A minibinder against a CARDB domain-containing protein

We start with a 75-residue minibinder set against a CARDB domain-containing protein from an Acidobacteriota bacterium. Every structure and binding effect here is a prediction, and nothing has been measured.

Target: MLSVTAVVAEDQQDVVLTGIEVSPAAPSAETLCKLTATIENTGNRAVYSFGFDVEVNGHSLPVYEKQLFLQVIEAGQSEEVALYNFWTSETGRPAPADGKLEVLVRLREARWVEVSDVEEDGETVEVWTPVGDVSGLPQTVELTLELK

Starting binder: MSDKIKKGELRIDNADGEEFVKVEELYRLNDDTVVLVLHFNDKRIRKYPFLKDVANAKFKTEDGELVTIAEALSQ

This is the structural model for those sequences.
């Protein structure tokens, strides 16, 4: 009963890690690099609580906590998400012998939420009610950079 | 005596450094879930994160002590 049509259904994922970007694109051995991801939400609910894994040349890097606590991607929106800024000389690895940085970003998990406004004591409260886990994860994107 | 509900500030690391976000309510809803009411962008935002996801985040108590969310919930 498993069929080729399951492959076509994967093209309809509602939350997609569409790409990553490192700025500058051609860093030197002593460059502060800004790593961002782009997430597209084509679902009908907001998504939040993104879990990311980030690796450079096989070593894990931290990820900024802002996405965990503050960022919501509304239905139908794409957002750039700042993941981490790293120095090419501070990735916790010996200088790369071949002058390459291999960047891997995995969007590991996320949650659907219903977002509503309620009035409490004359003030609006925005309530983020979790309604399920996002399917189709994890997703991984890789990028190789040449050091100059 | 009565207050399971904590107030304070959540420390958030981001690209521009640390920022503190006012927390009006922090309490454990059940074994797995925390209620967190933040004041952000001139809004109150109520969230229900899983404890395991936020347990290690840094929280500054009203007394100025910097603890984890897990530690704050145990006090």
């Amino acid at each position: 009963m498993l069929s080729v049509t399951a492959v076509v259904a994967e093209d309809q994922q509602d939350v997609v890690l569409t790409g990553i970007e490192v700025s500058p694109a051609a860093p030197s051995a002593e460059t502060l690099c800004k790593l961002t991801a782009t997430i597209e939400n084509t679902g009908n609910r907001a998504v939040y609580s993104f879990g990311f894994d980030v690796e450079v040349n096989g070593h894990s890097l931290p990820v900024y906590e802002k996405q965990l606590f503050l960022q919501v991607i509304e239905a139908g929106q794409s957002e750039e998400v700042a993941l981490y800024n790293f120095w090419t000389s501070e990735t916790g690895r010996p200088a790369p012998a071949d002058g390459k940085l291999e960047v891997l970003v995995r969007l590991r998990e996320a949650r659907w939420v219903e977002v509503s406004d309620v009035e409490e004591d004359g003030e609006t409260v925005e309530v983020w009610t979790p309604v399920g886990d996002v399917s189709g994860l994890p997703q991984t994107v890789e990028l190789t950079l040449e050091l100059k | 005596m009565s207050d399971k509900i904590k107030k304070g500030e959540l420390r958030i690391d981001n690209a521009d450094g640390e920022e503190f976000v006012k927390v009006e309510e922090l309490y454990r809803l059940n074994d797995d879930t925390v209620v967190l009411v933040l004041h952000f962008n001139d809004k109150r935002i109520r969230k229900y994160p899983f404890l395991k996801d936020v347990a290690n985040a840094k929280f500054k108590t009203e007394d100025g002590e910097l603890v984890t969310i897990a530690e704050a919930l145990s006090q």

The binder's fourth strand pairs with the target's backbone at Glu126 and Trp128, while binder Lys43, Arg44 and Arg46 form salt bridges to target Glu126, Glu123 and Glu120. Nearby, binder Leu10, Ile12, Leu36, Phe40, Val54 and Ala57 gather around a greasy target loop carrying Phe69 and Leu70. Each variant mutates the best design so far, which we call the parent.

Applied to this binder, p.Ala15Val with p.Arg44Phe is predicted to be very detrimental to binding. In the parent, Ala15 rests on target Tyr64 and Arg44 pairs with target Glu123. Phenylalanine cannot make that salt bridge, but the variant has no reliable pose, so the cause is uncertain.

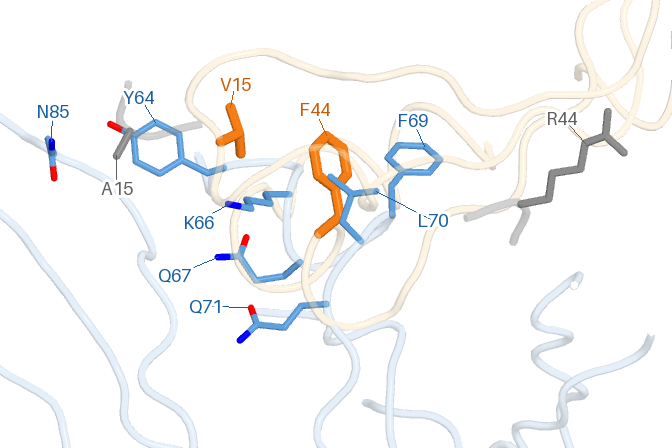
Binder p.Arg44Phe and p.Ala15Val are overlaid on the parent's pose near target Tyr64, Lys66 and Phe69, with old side chains gray, new ones orange and target residues blue. In every panel, a dashed line is a polar contact in that particular model; the text counts only contacts that most of the models share.

Under the p.Leu10Tyr and p.Asn14Trp variant, interaction with the target is expected to be strongly disfavoured. Leu10 lies against target Phe69 in the parent, and Asn14 against target Lys66. Larger rings may crowd this edge, though no dependable pose emerges to show it.

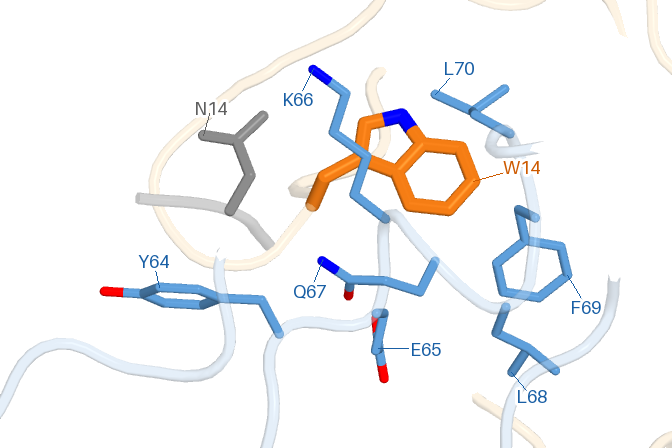
Binder p.Asn14Trp is overlaid on the parent's pose near target Glu65 and Lys66.

Once p.Asp13Glu and p.Lys47Met are made, the binder is predicted to grip more tightly than the parent. Glu13 reaches target Tyr64 while staying near the like charge of target Glu65. Position 47 gives up contact with target Tyr48 and a hydrogen bond to the target's Phe69 backbone, and nestles against target Phe69 and Trp128. An uncharged chain plausibly suits those rings, though either mutation could be responsible. Both are carried forward.

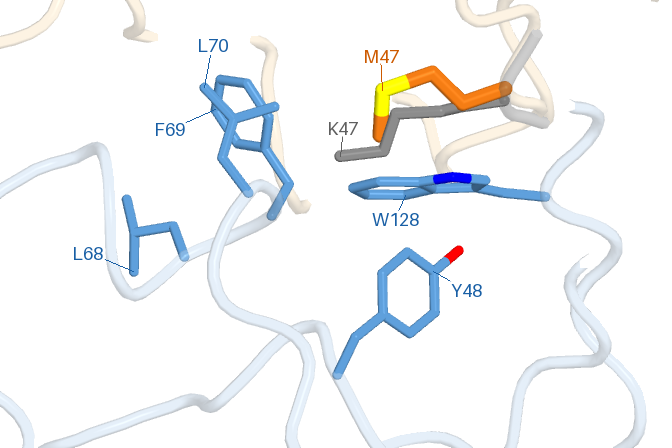
Binder p.Lys47Met is shown with target Tyr48, Phe69 and Trp128.

With p.Asn56Asp and p.Ala57Val in the sequence, predicted affinity is about unchanged. Asp56, at a previously free loop position, only grazes target Glu65, and Val57 meets target Phe69 as alanine did. We keep the parent.

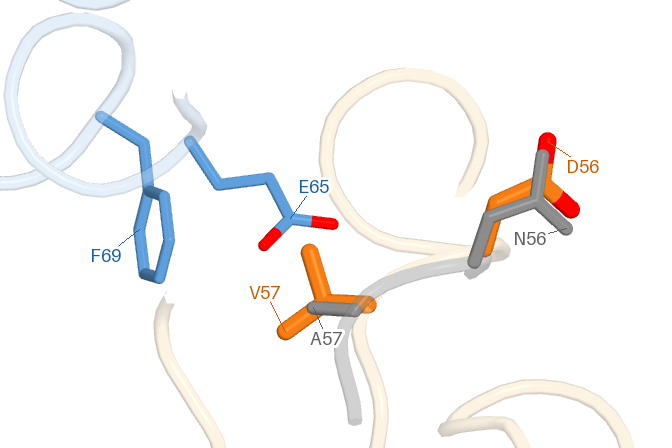
Binder p.Ala57Val and p.Asn56Asp are shown with target Glu65 and Phe69.

The pair p.Ile45Leu and p.Met47Lys is predicted to harm binding severely. Both parent residues lean on target Trp128, and the variant finds no trustworthy pose. Restoring the charge and moving the side-chain branch may together spoil that fit, since the starting design docks with Lys47 beside isoleucine.

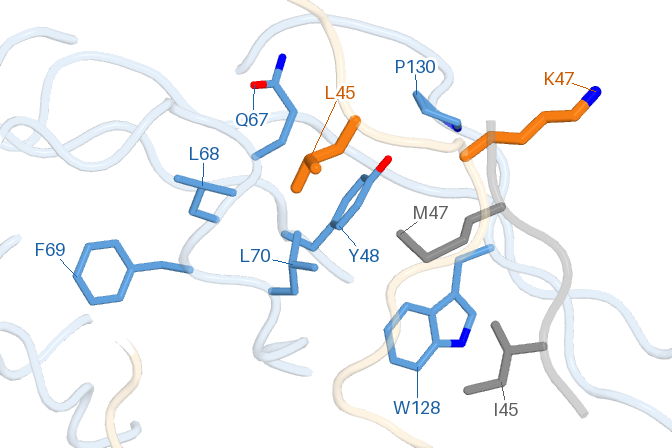
Binder p.Met47Lys and p.Ile45Leu are shown with target Phe69, Leu70 and Trp128.

With p.Leu10Tyr, p.Leu38Tyr and p.Ile45Phe, the modelled interaction is heavily disfavoured. Tyr10 retains target Phe69, Tyr38 trades a brush with target Leu70 for a hydrogen bond to Phe69's backbone, and Phe45 touches target Glu126 as well as Trp128. However, binder Val54 loses target Phe69, and binder Glu13 its hydrogen bond to target Glu65. The added bulk may displace its neighbours.

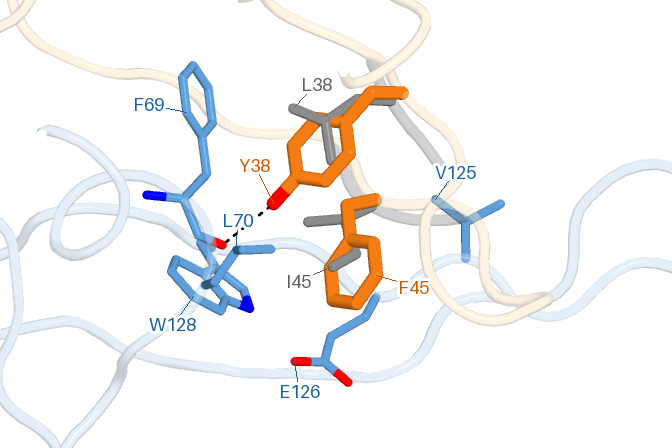
Binder p.Ile45Phe and p.Leu38Tyr are shown with target Phe69, Glu126 and Trp128.

After p.Ile12Val and p.Phe40Met, the computed grip is about as tight as the parent's. The shorter Val12 leaves target Lys66, Phe69 and Leu70 for Gln67. Flexible Met40 keeps target Leu70 and adds Trp128, perhaps compensating. Neither is retained.

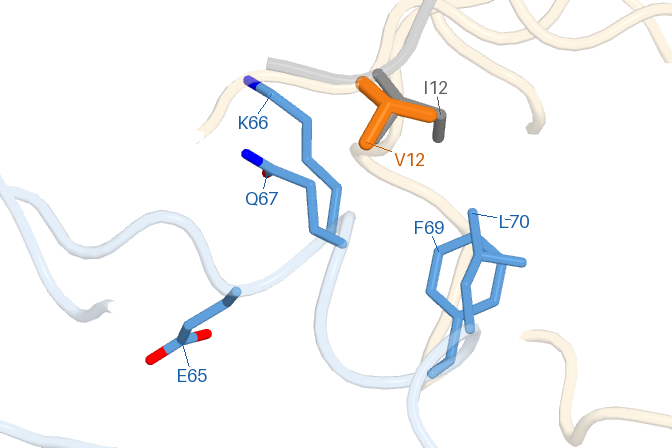
Binder p.Ile12Val is shown with target Lys66, Gln67, Phe69 and Leu70.

Once p.Ile12Gly, p.Arg46Ile and p.Lys52Glu are in the sequence, predicted affinity is far lower. Glycine removes a hydrophobic anchor and can destabilize a strand, while isoleucine cannot pair with target Glu120. Glu52 could relieve repulsion from target Arg111, but without a credible pose we cannot separate these effects.

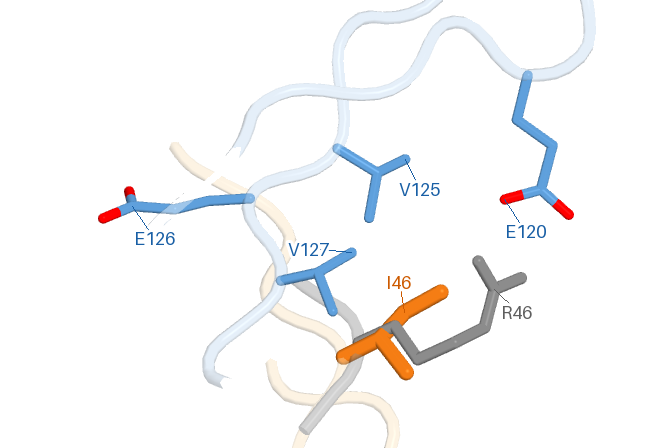
Binder p.Arg46Ile is shown with target Glu120, Val125 and Val127.

Together, p.Arg11Ala, p.Ile12Thr and p.Arg46Asp are predicted to be detrimental. Position 11 stays marginal, but the more polar Thr12 lets go of the target loop. Asp46 preserves the backbone pairing yet faces target Glu120 with a like charge, and binder Arg44 loses its bridge to target Glu123. Weaker packing and repulsion probably both matter.

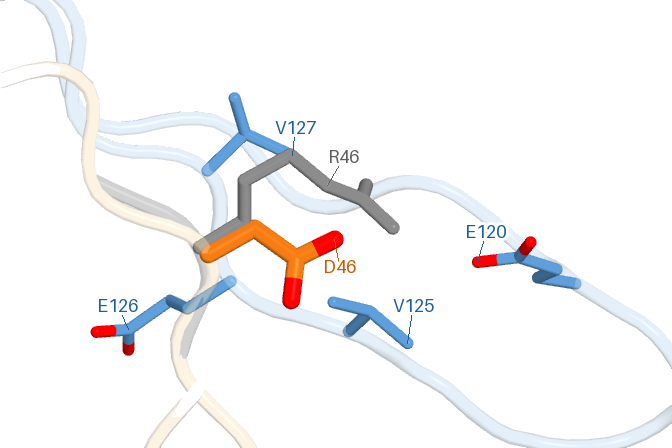
Binder p.Arg46Asp is shown with target Glu120, Val125 and Glu126.

Under the p.Ile12Val, p.Glu13Val and p.Val54Pro variant, predicted interaction is sharply disfavoured. Val12 only skims target Leu70, Val13 loses target Tyr64 and the hydrogen bond to Glu65, and Pro54 leaves target Phe69, as does binder Ala57. Valine at 12 was tolerated earlier, so suspicion falls on the other mutations or the combination.

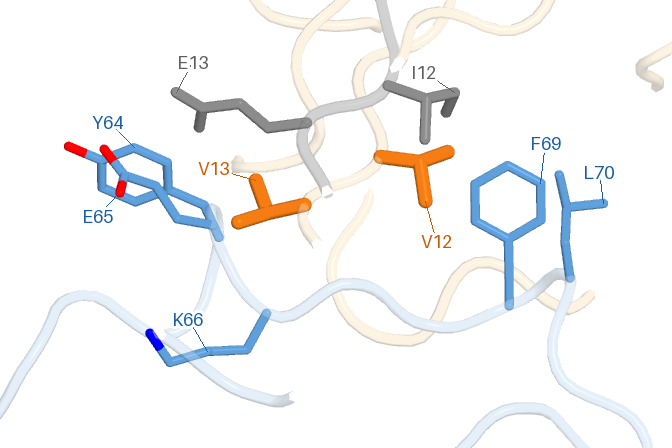
Binder p.Glu13Val and p.Ile12Val are shown with target Tyr64, Glu65 and Leu70.

Once p.Phe40Pro and p.Asp53Gln are made, the binder is expected to hold on much more loosely. Pro40 abandons target Leu70, and neutral Gln53 loses the salt bridge to target Arg111 and the hydrogen bond to target Ser49. The pose shifts and the fourth strand's contacts rearrange, perhaps because proline fits poorly in a strand.

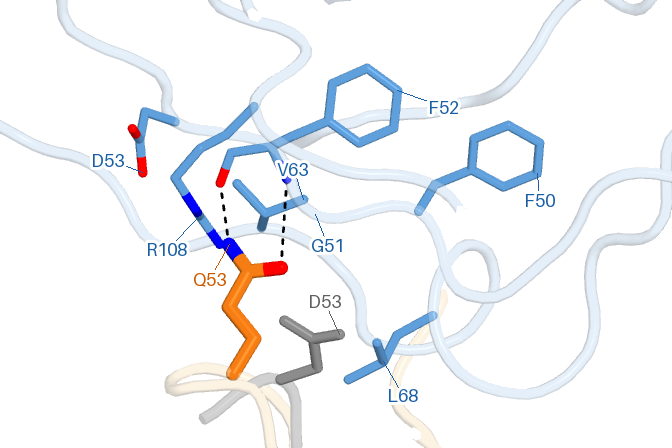
Binder p.Asp53Gln is shown with target Gly51, Leu68 and Arg108, with the parent overlaid on the new pose.

With p.Val34Ala and p.Arg44Lys, computed affinity is essentially unchanged. Position 34 has no lasting target contact either way. Lys44, still long and positive, reproduces arginine's contacts with target Glu123, Val125 and Glu126. The parent stays.

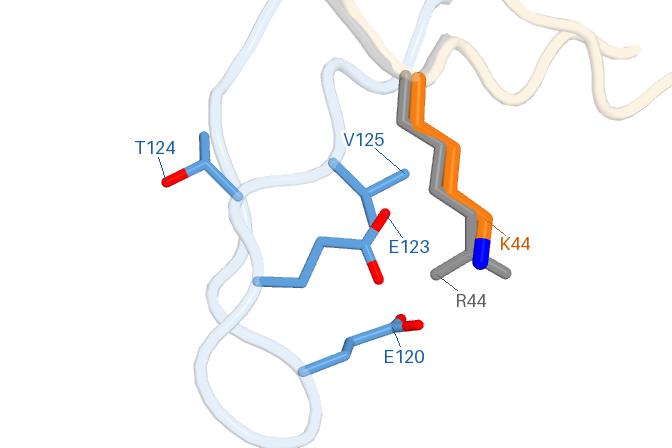
Binder p.Arg44Lys is shown with target Glu123 and Val125.

Applied to the parent, p.Glu13Asn with p.Arg46Leu is predicted to be neutral. Asn13 loses target Tyr64 but hydrogen-bonds to target Glu65 without the charge conflict. Leu46 keeps the backbone pairing and exchanges the bridge to target Glu120 for contact with Val127. That bridge seems dispensable in this combination, which is not carried forward.

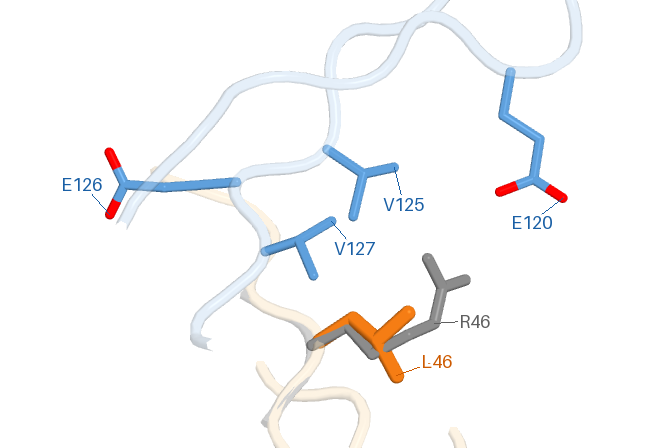
Binder p.Arg46Leu is shown with target Glu120 and Val127.

Under the p.Asp3Asn, p.Arg44Lys and p.Lys58Glu variant, interaction is predicted to be favoured. Asn3 remains off the interface, Lys44 keeps arginine's contacts, and Glu58 just brushes target Tyr84. Elsewhere, binder Leu10 moves from target Phe69 to Leu68, binder Glu13 meets target Tyr84, and binder Val21 reaches target Leu70. The mutated residues' own contacts do not explain the gain, though this repacking might. This becomes the parent.

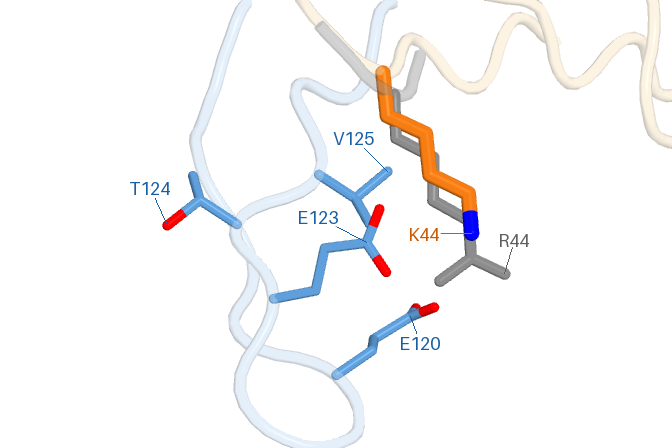
Binder p.Arg44Lys is shown with target Glu120, Glu123 and Val125.

After p.Phe40Asp, p.Tyr48Leu and p.Phe50Asn, the modelled grip is looser. Asp40 loses target Leu70, and Asn50 loses target Arg111 and Pro130. Leu48 keeps tyrosine's backbone bond to target Trp128 but not its contact with Val127. These surfaces seem to prefer broad, largely nonpolar partners.

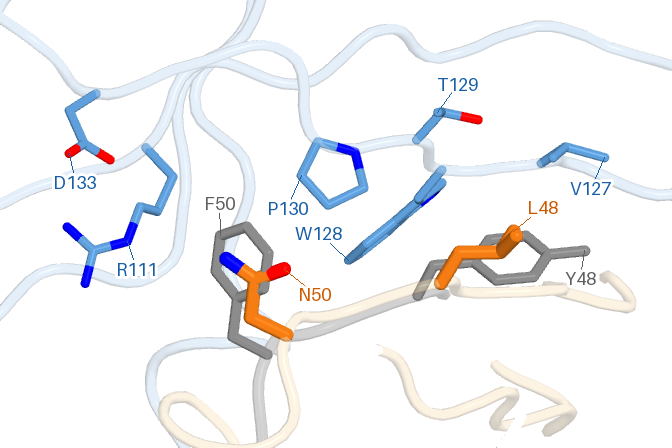
Binder p.Tyr48Leu and p.Phe50Asn are shown with target Arg111, Val127, Trp128 and Pro130.

Once p.Lys44Phe and p.Tyr48Leu are in the sequence, expected affinity is much lower. Phe44 still pairs with the target backbone but merely lies against target Glu123, with no salt bridge. Leu48 again misses target Val127, and the pose shifts. Both variants carrying Phe44 fare very poorly, suggesting that the charge matters, although neither isolates it.

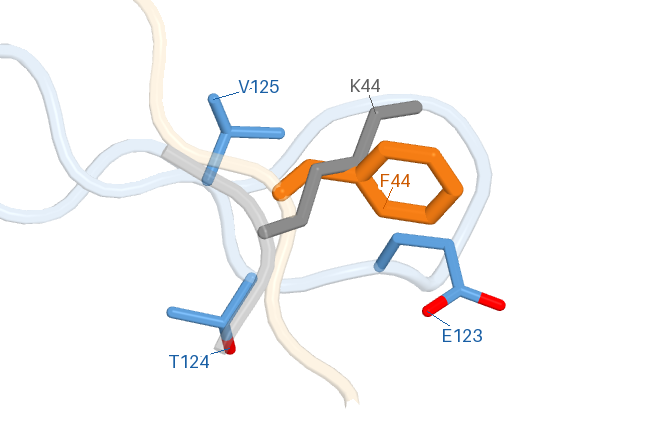
Binder p.Lys44Phe is shown with target Glu123, Thr124 and Val125.

The combination p.Glu13Leu, p.Ala15Tyr and p.Tyr48Asp is predicted to be highly detrimental. Leu13 leaves target Tyr84 for a backbone hydrogen bond to Gln67. Tyr15 presses on target Lys34 and Ala82, which alanine only grazed, and reaches Asn85. Asp48 loses target Val127, and the binder shifts. The new ring may push it out of position.

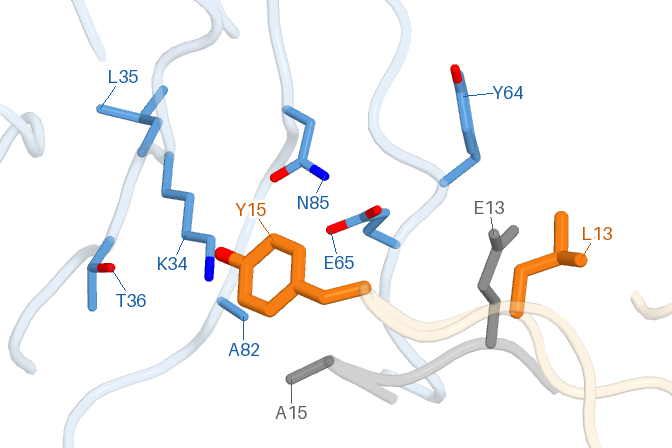
Binder p.Ala15Tyr and p.Glu13Leu are shown with target Lys34, Ala82 and Asn85, with the parent overlaid on the new pose.

With p.Ile12Val and p.Phe50Tyr, the modelled interaction is practically unaffected. Val12 still touches target Leu70, and Tyr50 covers target Arg111 and Pro130 as phenylalanine did. The side-chain character is conserved, and the parent stays.

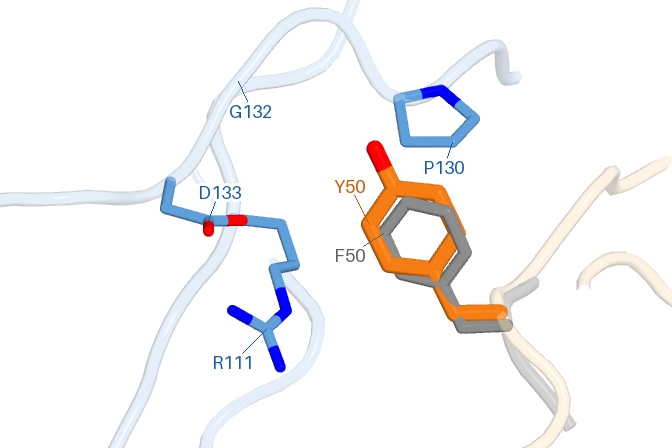
Binder p.Phe50Tyr is shown with target Arg111 and Pro130.

The best design overall carries p.Asp3Asn, p.Asp13Glu, p.Arg44Lys, p.Lys47Met and p.Lys58Glu. It is predicted to bind far better than the start, with a confidently modelled interface.

Final binder: MSNKIKKGELRIENADGEEFVKVEELYRLNDDTVVLVLHFNDKKIRMYPFLKDVANAEFKTEDGELVTIAEALSQ

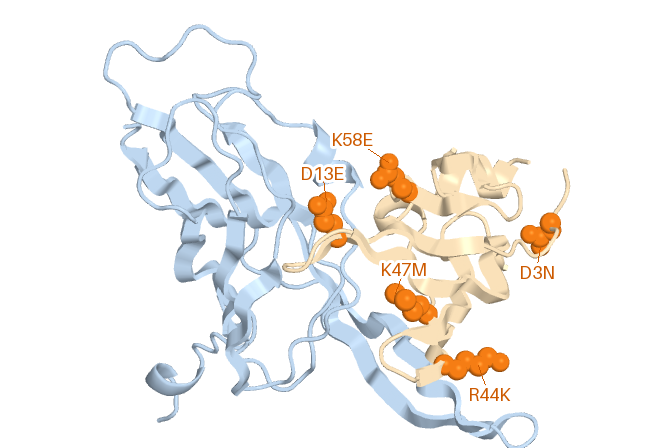
The final complex has the target in pale blue, the binder in pale orange and side chains that differ from the start as orange spheres.

So what does this target want? The predictions favor a binder strand paired with target Glu126 and Trp128, with positive side chains facing the target's glutamates: lysine at 43, lysine or arginine at 44, and arginine at 46, where leucine also appears tolerated. They favor Ile45 and Met47 against target Trp128, and moderately sized hydrophobic residues around target Leu68 and Leu70, at binder positions 10, 12, 21, 38, 40, 54 and 57. Beyond the strand, they favor tyrosine at 48, an aromatic ring at 50 and aspartate at 53 opposite target Arg111.

They argue against an acid at 46, losing the charge at 44 or the ring at 48, extra bulk at 10 or 15, and glycine, proline or polar residues at the hydrophobic anchors. Because the mutations always come in groups, these preferences remain inferences.